Antibody side chains at a strand-and-loop site of UPF0386 protein Q644_13560

An arginine projects from a strand of the bacterial UPF0386 protein Q644_13560, offering an antibody Fv a positive charge close to tyrosines and a largely hydrophobic loop. All structures and changes in binding described here are predictions rather than measurements.

Target sequence: MVHHPRRLMLVMVSIQALTTMNISRMEQRVLHVLAQGGYIRHLREDGRICDIECYTREGYLLSDCTMAIFQQLRRKRLIESRMGSPYRISLKGRENVRAQANNR

Starting Fv: VH: QVQLVQSGAEVKKPGSSVKVSCKASGYTFTTYDISWVRQAPGQGLEYLGIIFIEEGVTNYNEKFKGRVTITADKSTSTAYMELSSLRSEDTAVYYCARQDLRASPSSKNKDVWGQGTMVTVSS VL: DVVMTQSPLSLPVTLGQPASISCRSSQSVLHSSNDNRLYWFQQRPGQSPRRLIYKGSNRDSGVPDRFSGSGSGTDFTLKISRVEAEDVGVYYCMQGIKLPYTFGQGTKLEIK

Co-folded model of the target and the binder:
């Protein structure tokens, strides 16, 4: 069974377009900060994240990054943490910021 | 019981470097940040930088960027601050501090400071 | 950097009388929902600094209840309801909203 390469690429593009449509304006603002070199520290209690702090690259604590926003970004895999490091923008997150970067 | 013990006083020549140690005891070293603050004779407090030990992240005051290096050795529960290219205006008492600025239900809301390390830079 | 400005810089006070120290920041230190990243420290003569107040108004453990912090956003006050001889020293405010953290100039409290 031989698949036409163009047909497979069209399916891939359609799937990615659907996944990028569910990112709120506030989530985009936080992603932009993270793409510029920001990060999210988390505080754990009994193995659960109970608080977070989002630092811009310049060292500001960004008040727009609430627990709710953090949880959505993590659920959507737009941010990641490796080996106990702070949360940073993932590859998927970078792709979603770039897809919307021409909106100022 | 929580304690930060710093290395002893140092006399240095201009252009050299100093490395101050800060040994922590009485708590789990990695669960708190360590800040470094200095105080020139008769002057106020000046922030040098911080290490987020658990996350492995450092941040430096731009005034000292390029001259200050902050590290931590988790196996010995010891933080270090190294200041290079010393000048006479670097003469100060250098403090390490365990700071809990984030405050959480499970954290101990307790600031702990080392005893200070006098660094004198003179020709 | 966030600039922290204390007033007064010198505060002579009579034993048993109240004392009040003002701290103003060049930017809001409010992070979220009454989370003011503002801290007060005491440095007694010849000693390391000691934190008295965290997040604007919360006393650290072991700090006498005659010390209180108030304010929000950019304007904060440390009060001592009745000054005791052991309160002599320099008091600093510090902001924790933007790295690098910055201190006020200090207020030297002394008994007159």
């Amino acid at each position: 069974m031989v698949h036409h390469p163009r047909r497979l690429m069209l399916v891939m593009v359609s799937i990615q377009a659907l996944t990028t449509m569910n990112i709120s304006r506030m989530e985009q603002r936080v992603l932009h900060v993270l793409a510029q070199g920001g990060y999210i520290r988390h505080l754990r209690e009994d193995g659960r994240i109970c608080d977070i702090e989002c630092y811009t690259r310049e060292g500001y604590l960004l008040s727009d990054c609430t627990m709710a926003i953090f949880q959505q970004l993590r659920r959507k895999r737009l941010i990641e943490s490796r080996m106990g490091s702070p949360y940073r923008i993932s590859l998927k997150g970078r792709e979603n910021v770039r897809a919307q970067a021409n909106n100022r | 019981q929580v304690q930060l013990v710093q290395s002893g006083a140092e006399v240095k020549k201009p252009g050299s470097s100093v490395k101050v140690s800060c040994k922590a005891s009485g708590y789990t070293f990695t669960t708190y940040d360590i800040s470094w603050v200095r105080q020139a004779p008769g002057q106020g407090l000046e922030y040098l930088g911080i290490i987020f030990i658990e996350e492995g992240v450092t941040n430096y005051n731009e005034k000292f960027k390029g001259r200050v290096t902050i590290t931590a050795d988790k196996s010995t529960s010891t933080a270090y601050m190294e200041l290079s290219s010393l000048r006479s205006e670097d003469t100060a008492v250098y403090y390490c501090a365990r700071q809990d600025l984030r405050a959480s239900p499970s954290s101990k809301n307790k600031d702990v400071w080392g005893q200070g390390t006098m660094v004198t830079v003179s020709s | 950097d966030v600039v922290m400005t204390q007033s007064p810089l010198s505060l002579p006070v009579t034993l048993g009388q109240p004392a009040s120290i003002s701290c103003r920041s060049s930017q809001s230190v409010l992070h979220s929902s009454n989370d003011n990243r503002l801290y007060w420290f005491q440095q007694r003569p010849g000693q390391s600094p000691r934190r008295l107040i965290y997040k604007g108004s919360n006393r650290d453990s072991g700090v006498p209840d005659r010390f209180s912090g108030s304010g929000s956003g950019t304007d904060f006050t440390l009060k001592i309801s009745r000054v005791e001889a052991e309160d002599v020293g320099v008091y600093y405010c510090m902001q924790g909203i933007k790295l690098p953290y910055t201190f006020g100039q200090g207020t030297k409290l002394e008994i007159k």

Numbering runs sequentially along each chain rather than following an antibody scheme. Binder residues are marked VH or VL; unmarked residues belong to the target. Initially that arginine, R41, forms salt bridges with VH D33 and VH E55, while VH F52 lies against Y39, R41 and Y55. VL engages the loop from G59 to L61.

1. Introducing VH D33Y and VH R102N is predicted to lower binding sharply, so the starting Fv remains the working design. The variant cannot be placed reliably on the target. Removing both a salt bridge to R41 and packing against L43 and E53 may be responsible.

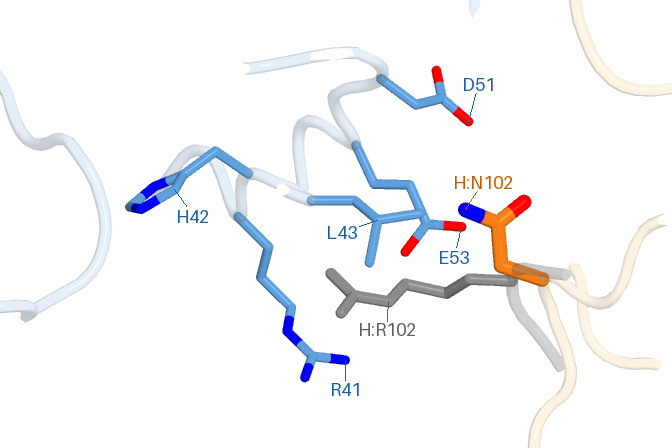
VH R102N, overlaid on the earlier pose near R41, L43 and E53, with the old side chain gray, the new orange and target residues blue. In every panel, a dashed line is a polar contact in that particular model; the text goes by what most predictions agree on, which may be fewer bonds.

2. VL H31Y is modelled as favorable for binding and enters the working design. Histidine touches only L61, whereas tyrosine extends across L61, L62 and S63. The larger ring probably covers this loop better, outweighing the contact that VL R37 loses with L61.

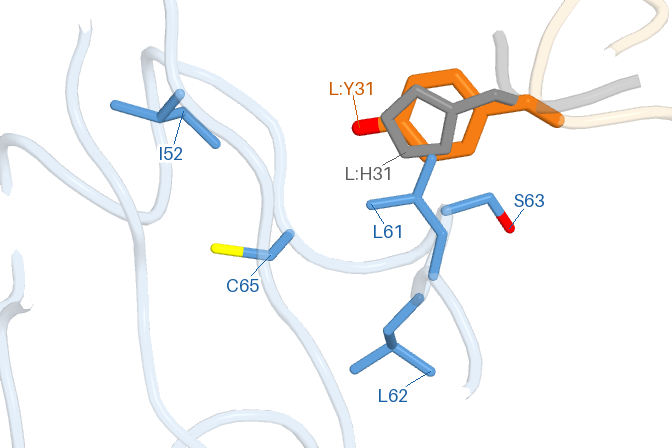
VL H31Y beside L61, L62 and S63.

3. According to the model, VL G96W with VL K98H likely diminishes binding greatly, and both are discarded. Tryptophan only grazes E53, while histidine keeps the Y60 contact and hydrogen-bonds to the L61 backbone. Between them, VL I97 loses its Y60 packing and backbone bond to L61, suggesting that added bulk displaces this binder loop.

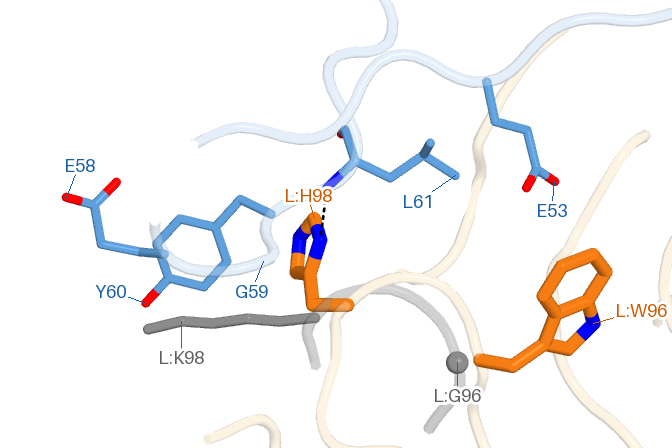
VL G96W and VL K98H near E53, Y60 and L61.

4. Carrying VL I97H and VL L99I, the modelled complex appears much less stable than the working design, which stands. Both backbone hydrogen bonds survive, but VL 97 stops packing against Y60 and L61, and VL 99 against G59. New contacts from VH N59 and VL Q27 apparently cannot replace this nonpolar fit.

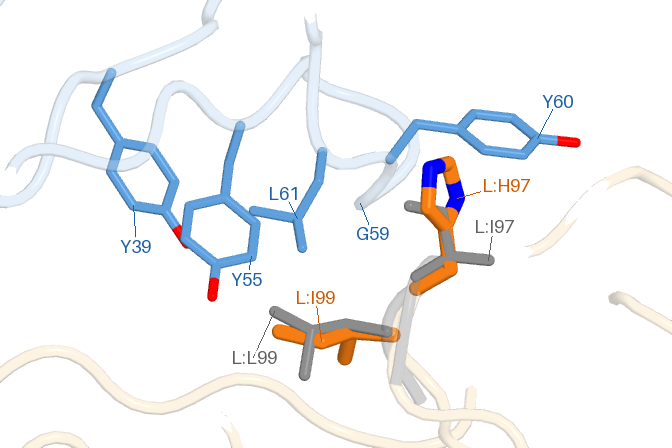
VL I97H and VL L99I with Y55, G59, Y60 and L61.

5. Introducing VL Y31W and VL I97Y is expected to lower binding severely, and neither is kept. No dependable arrangement of the complex emerges. Both original residues rest against L61, so enlarging them together may crowd the target loop.

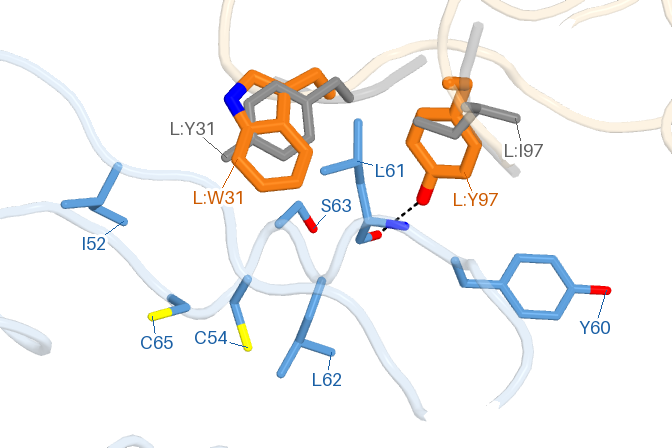
VL Y31W and VL I97Y around Y60, L61, L62 and S63.

6. VH V57Y with VH S104P is computed to be unfavorable for binding and is set aside. Tyrosine retains the P86 contact and adds Y39, while VH 104 makes no lasting contact in either form. The contacts do not explain the decline, although proline could distort the third VH binding loop.

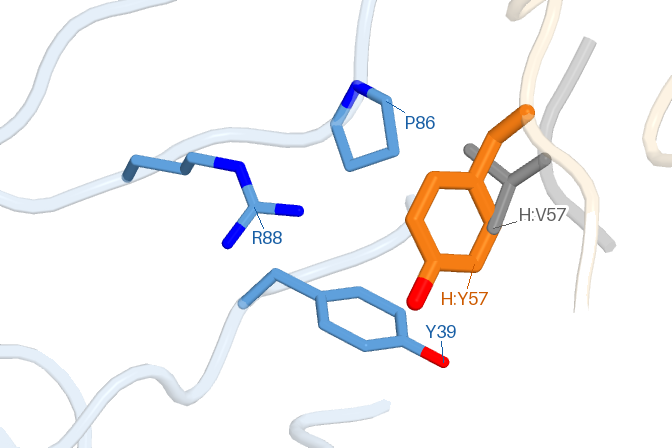
VH V57Y near Y39, P86 and R88.

7. The model suggests that VH E55D with VH R102E greatly diminishes binding, so the pair is dropped. Aspartate preserves the salt bridge to R41. At VH 102, however, an arginine now paired with E53 becomes a glutamate beside the acidic D51 and E53, and VL R37 also loses its E53 bridge. Charge repulsion is a plausible cause.

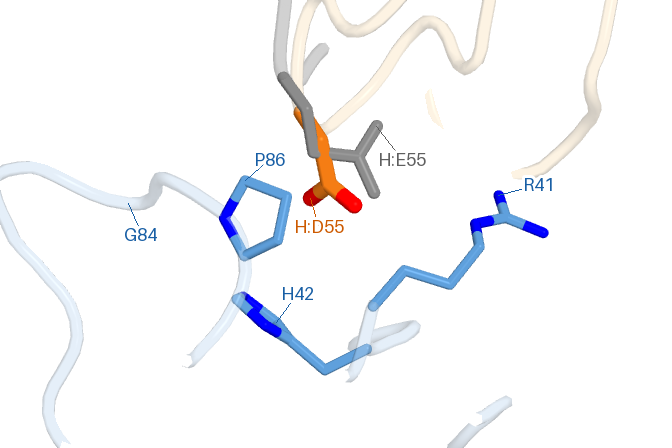
VH E55D beside R41, H42 and P86.

8. With VH F52W and VH R102Y, the predicted complex appears less stable, and the working design is unchanged. Tryptophan touches the same residues as phenylalanine. Tyrosine meets L43, C50 and D51, hydrogen-bonding to the last, but forfeits the E53 salt bridge. Either the missing charge or the larger ring at VH 52 could account for the loss.

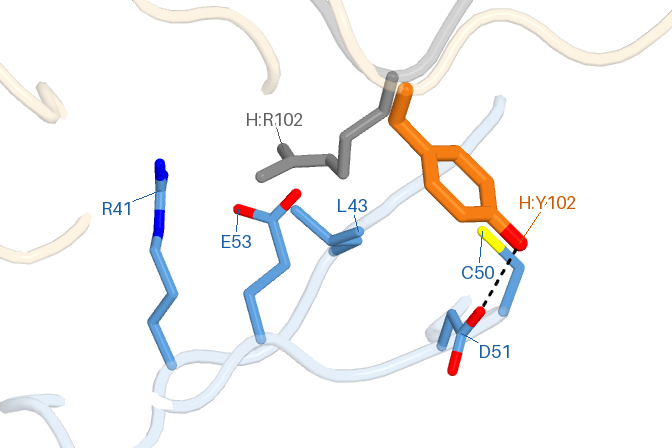
VH R102Y among L43, C50, D51 and E53.

9. Introducing VH E55H and VH V57H is predicted to raise binding, and both are carried forward. VH H55 exchanges the R41 salt bridge for packing against R41 and H42 and hydrogen bonds to the H42 and G84 backbones. VH H57 keeps P86 and adds packing and a hydrogen bond with Y39. Nearby, VH E54 gains a salt bridge to R44, although VL R37 loses its bridge to E53 and VL I97 its packing against L61. Compact rings that also hydrogen-bond seem to suit this patch, but the step does not separate their contributions.

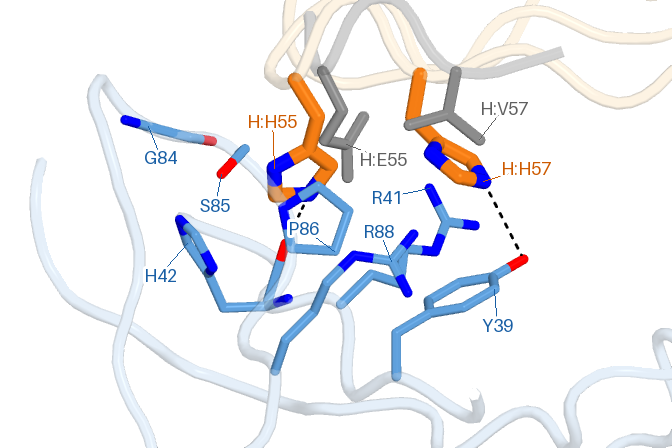
VH E55H and VH V57H with Y39, R41, H42, G84 and P86.

10. VH T31D with VH G56N is predicted to favor binding, and both join the working design. Where threonine only brushes R44, aspartate lies against it and hydrogen-bonds to the D46 backbone. VH E54 also engages H42, while VH R102 loses its E53 bridge. An acid beside R44 is chemically reasonable, though VH N56, without a persistent target contact, might help by shaping its loop.

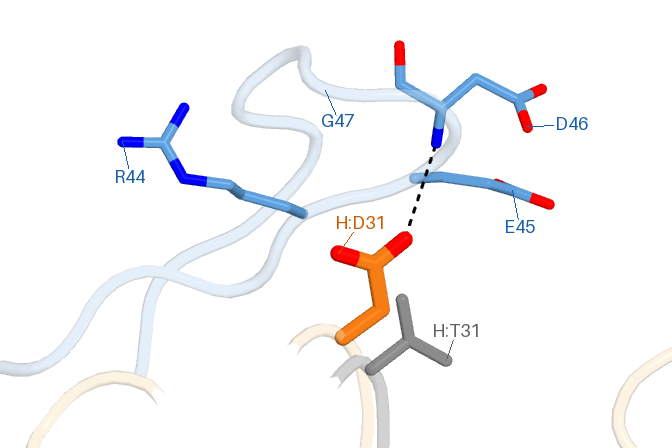
VH T31D near R44 and D46.

11. From what the model says, VH E54S likely has little effect on binding, and it is not adopted. Serine gives up the H42 contacts and R44 salt bridge. Other shifts may compensate, since VL R37 regains E53 and VL Q27 engages Y60.

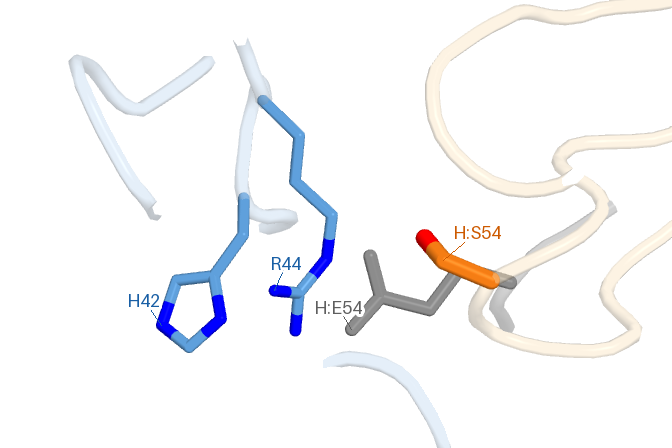
VH E54S beside H42 and R44.

12. Carrying VL S28N and VL L99D, the computed complex appears less stable than the working design, which is retained. VL N28 gains a backbone hydrogen bond to Y60. VL D99 still holds G59 but loses Y55, and a carboxylate is probably a poor replacement for leucine against that aromatic ring.

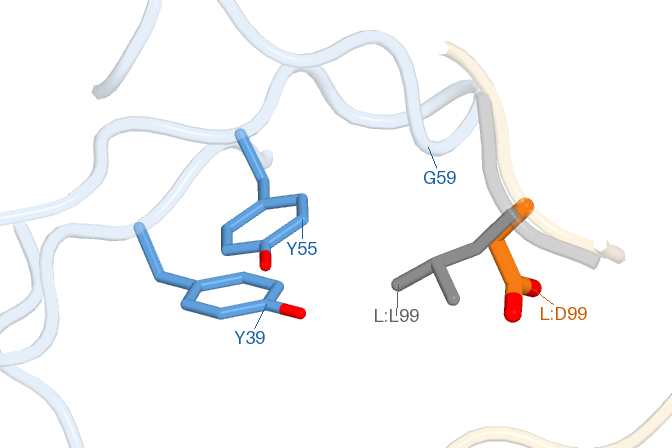
VL L99D near Y39, Y55 and G59.

13. Introducing VL Y31D and VL K98S is expected to lower binding, and neither advances. Aspartate touches only S63, surrendering tyrosine's hydrogen bonds and its packing against L61 and L62. Serine keeps Y60 but loses the acidic E58. New hydrogen bonds from VL S32 to S63 and D64 seem insufficient compensation.

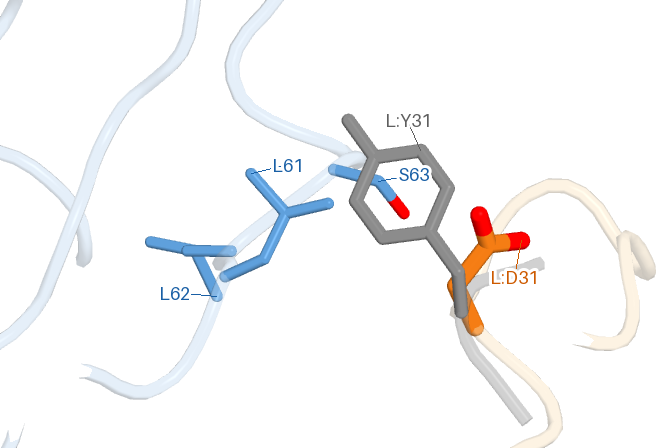
VL Y31D alongside L61, L62 and S63.

14. VL Y31V with VL I97F is modelled as unfavorable for binding and is discarded. Phenylalanine preserves isoleucine's contacts, whereas valine loses L62 and the hydrogen bond to S63. This points toward the smaller side chain at VL 31, without excluding a cost from phenylalanine.

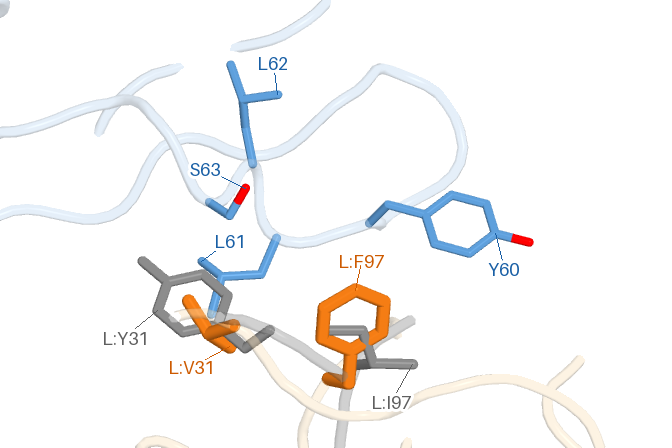
VL Y31V and VL I97F with Y60, L61, L62 and S63.

15. The model indicates that VL I97E likely diminishes binding, so isoleucine stays. The backbone bond to L61 persists, but packing against Y60 disappears, as does that of VL Y31 against L62. Because hydrogen bonds are gained elsewhere, this single substitution suggests that nonpolar fit matters more here than added polar contacts.

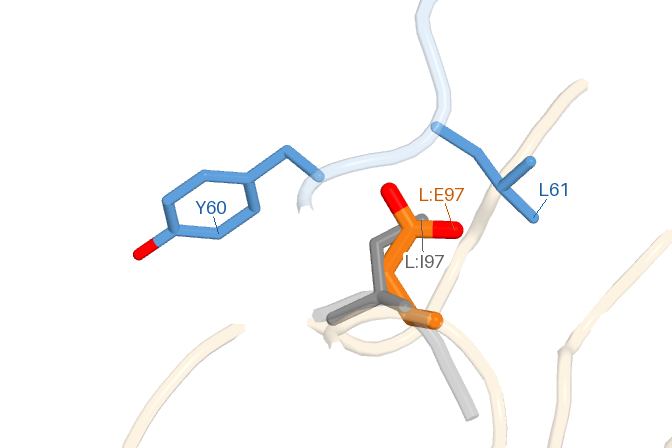
VL I97E beside Y60 and L61.

16. With VL S28N and VL S32G, the modelled complex appears about as stable as the working design, which stays in place. Asparagine makes no lasting contact. Glycine gains a backbone hydrogen bond to S63 as VL Y31 loses its own, plausibly an even exchange.

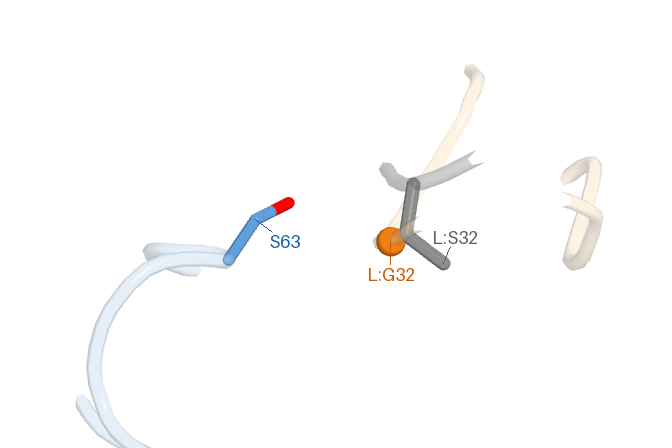
VL S32G next to S63.

The best design combines VL H31Y with VH T31D, VH E55H, VH G56N and VH V57H. It is predicted to bind far better than the starting Fv, through a confidently modelled interface.

Final Fv: VH: QVQLVQSGAEVKKPGSSVKVSCKASGYTFTDYDISWVRQAPGQGLEYLGIIFIEHNHTNYNEKFKGRVTITADKSTSTAYMELSSLRSEDTAVYYCARQDLRASPSSKNKDVWGQGTMVTVSS VL: DVVMTQSPLSLPVTLGQPASISCRSSQSVLYSSNDNRLYWFQQRPGQSPRRLIYKGSNRDSGVPDRFSGSGSGTDFTLKISRVEAEDVGVYYCMQGIKLPYTFGQGTKLEIK

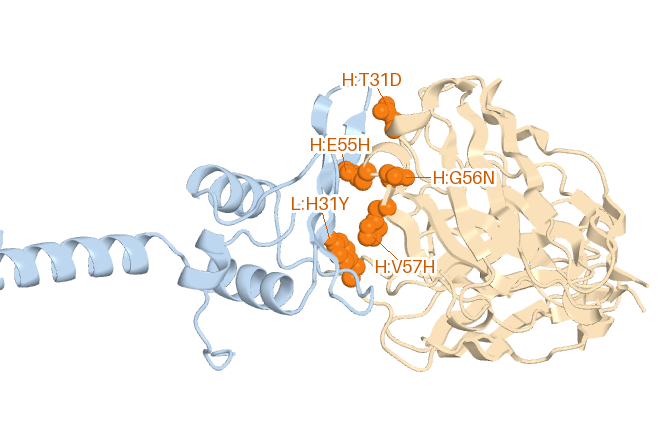
The final complex, with the target pale blue, the binder pale orange and side chains that differ from the start as orange spheres.

Along the target's strands, the predictions favor a design with an acid at VH 33 paired with R41, and phenylalanine at VH 52 against Y39, R41 and Y55. Histidines at VH 55 and VH 57 combine packing with hydrogen bonds around H42, Y39 and P86. Aspartate at VH 31, accompanied by asparagine at VH 56, meets R44, and arginine at VH 102 pairs with D51. These preferences rest on paired substitutions, so individual contributions remain uncertain. The salt bridge from VH 54 appears dispensable.

Along the target's loop, the predictions favor tyrosine at VL 31 spanning L61 to S63, with isoleucine at VL 97 and leucine at VL 99 lying against Y60 and Y55 while their backbones bond to L61 and G59. They argue against acids at these three VL positions or at VH 102, and against crowding the loop with several bulkier side chains at once.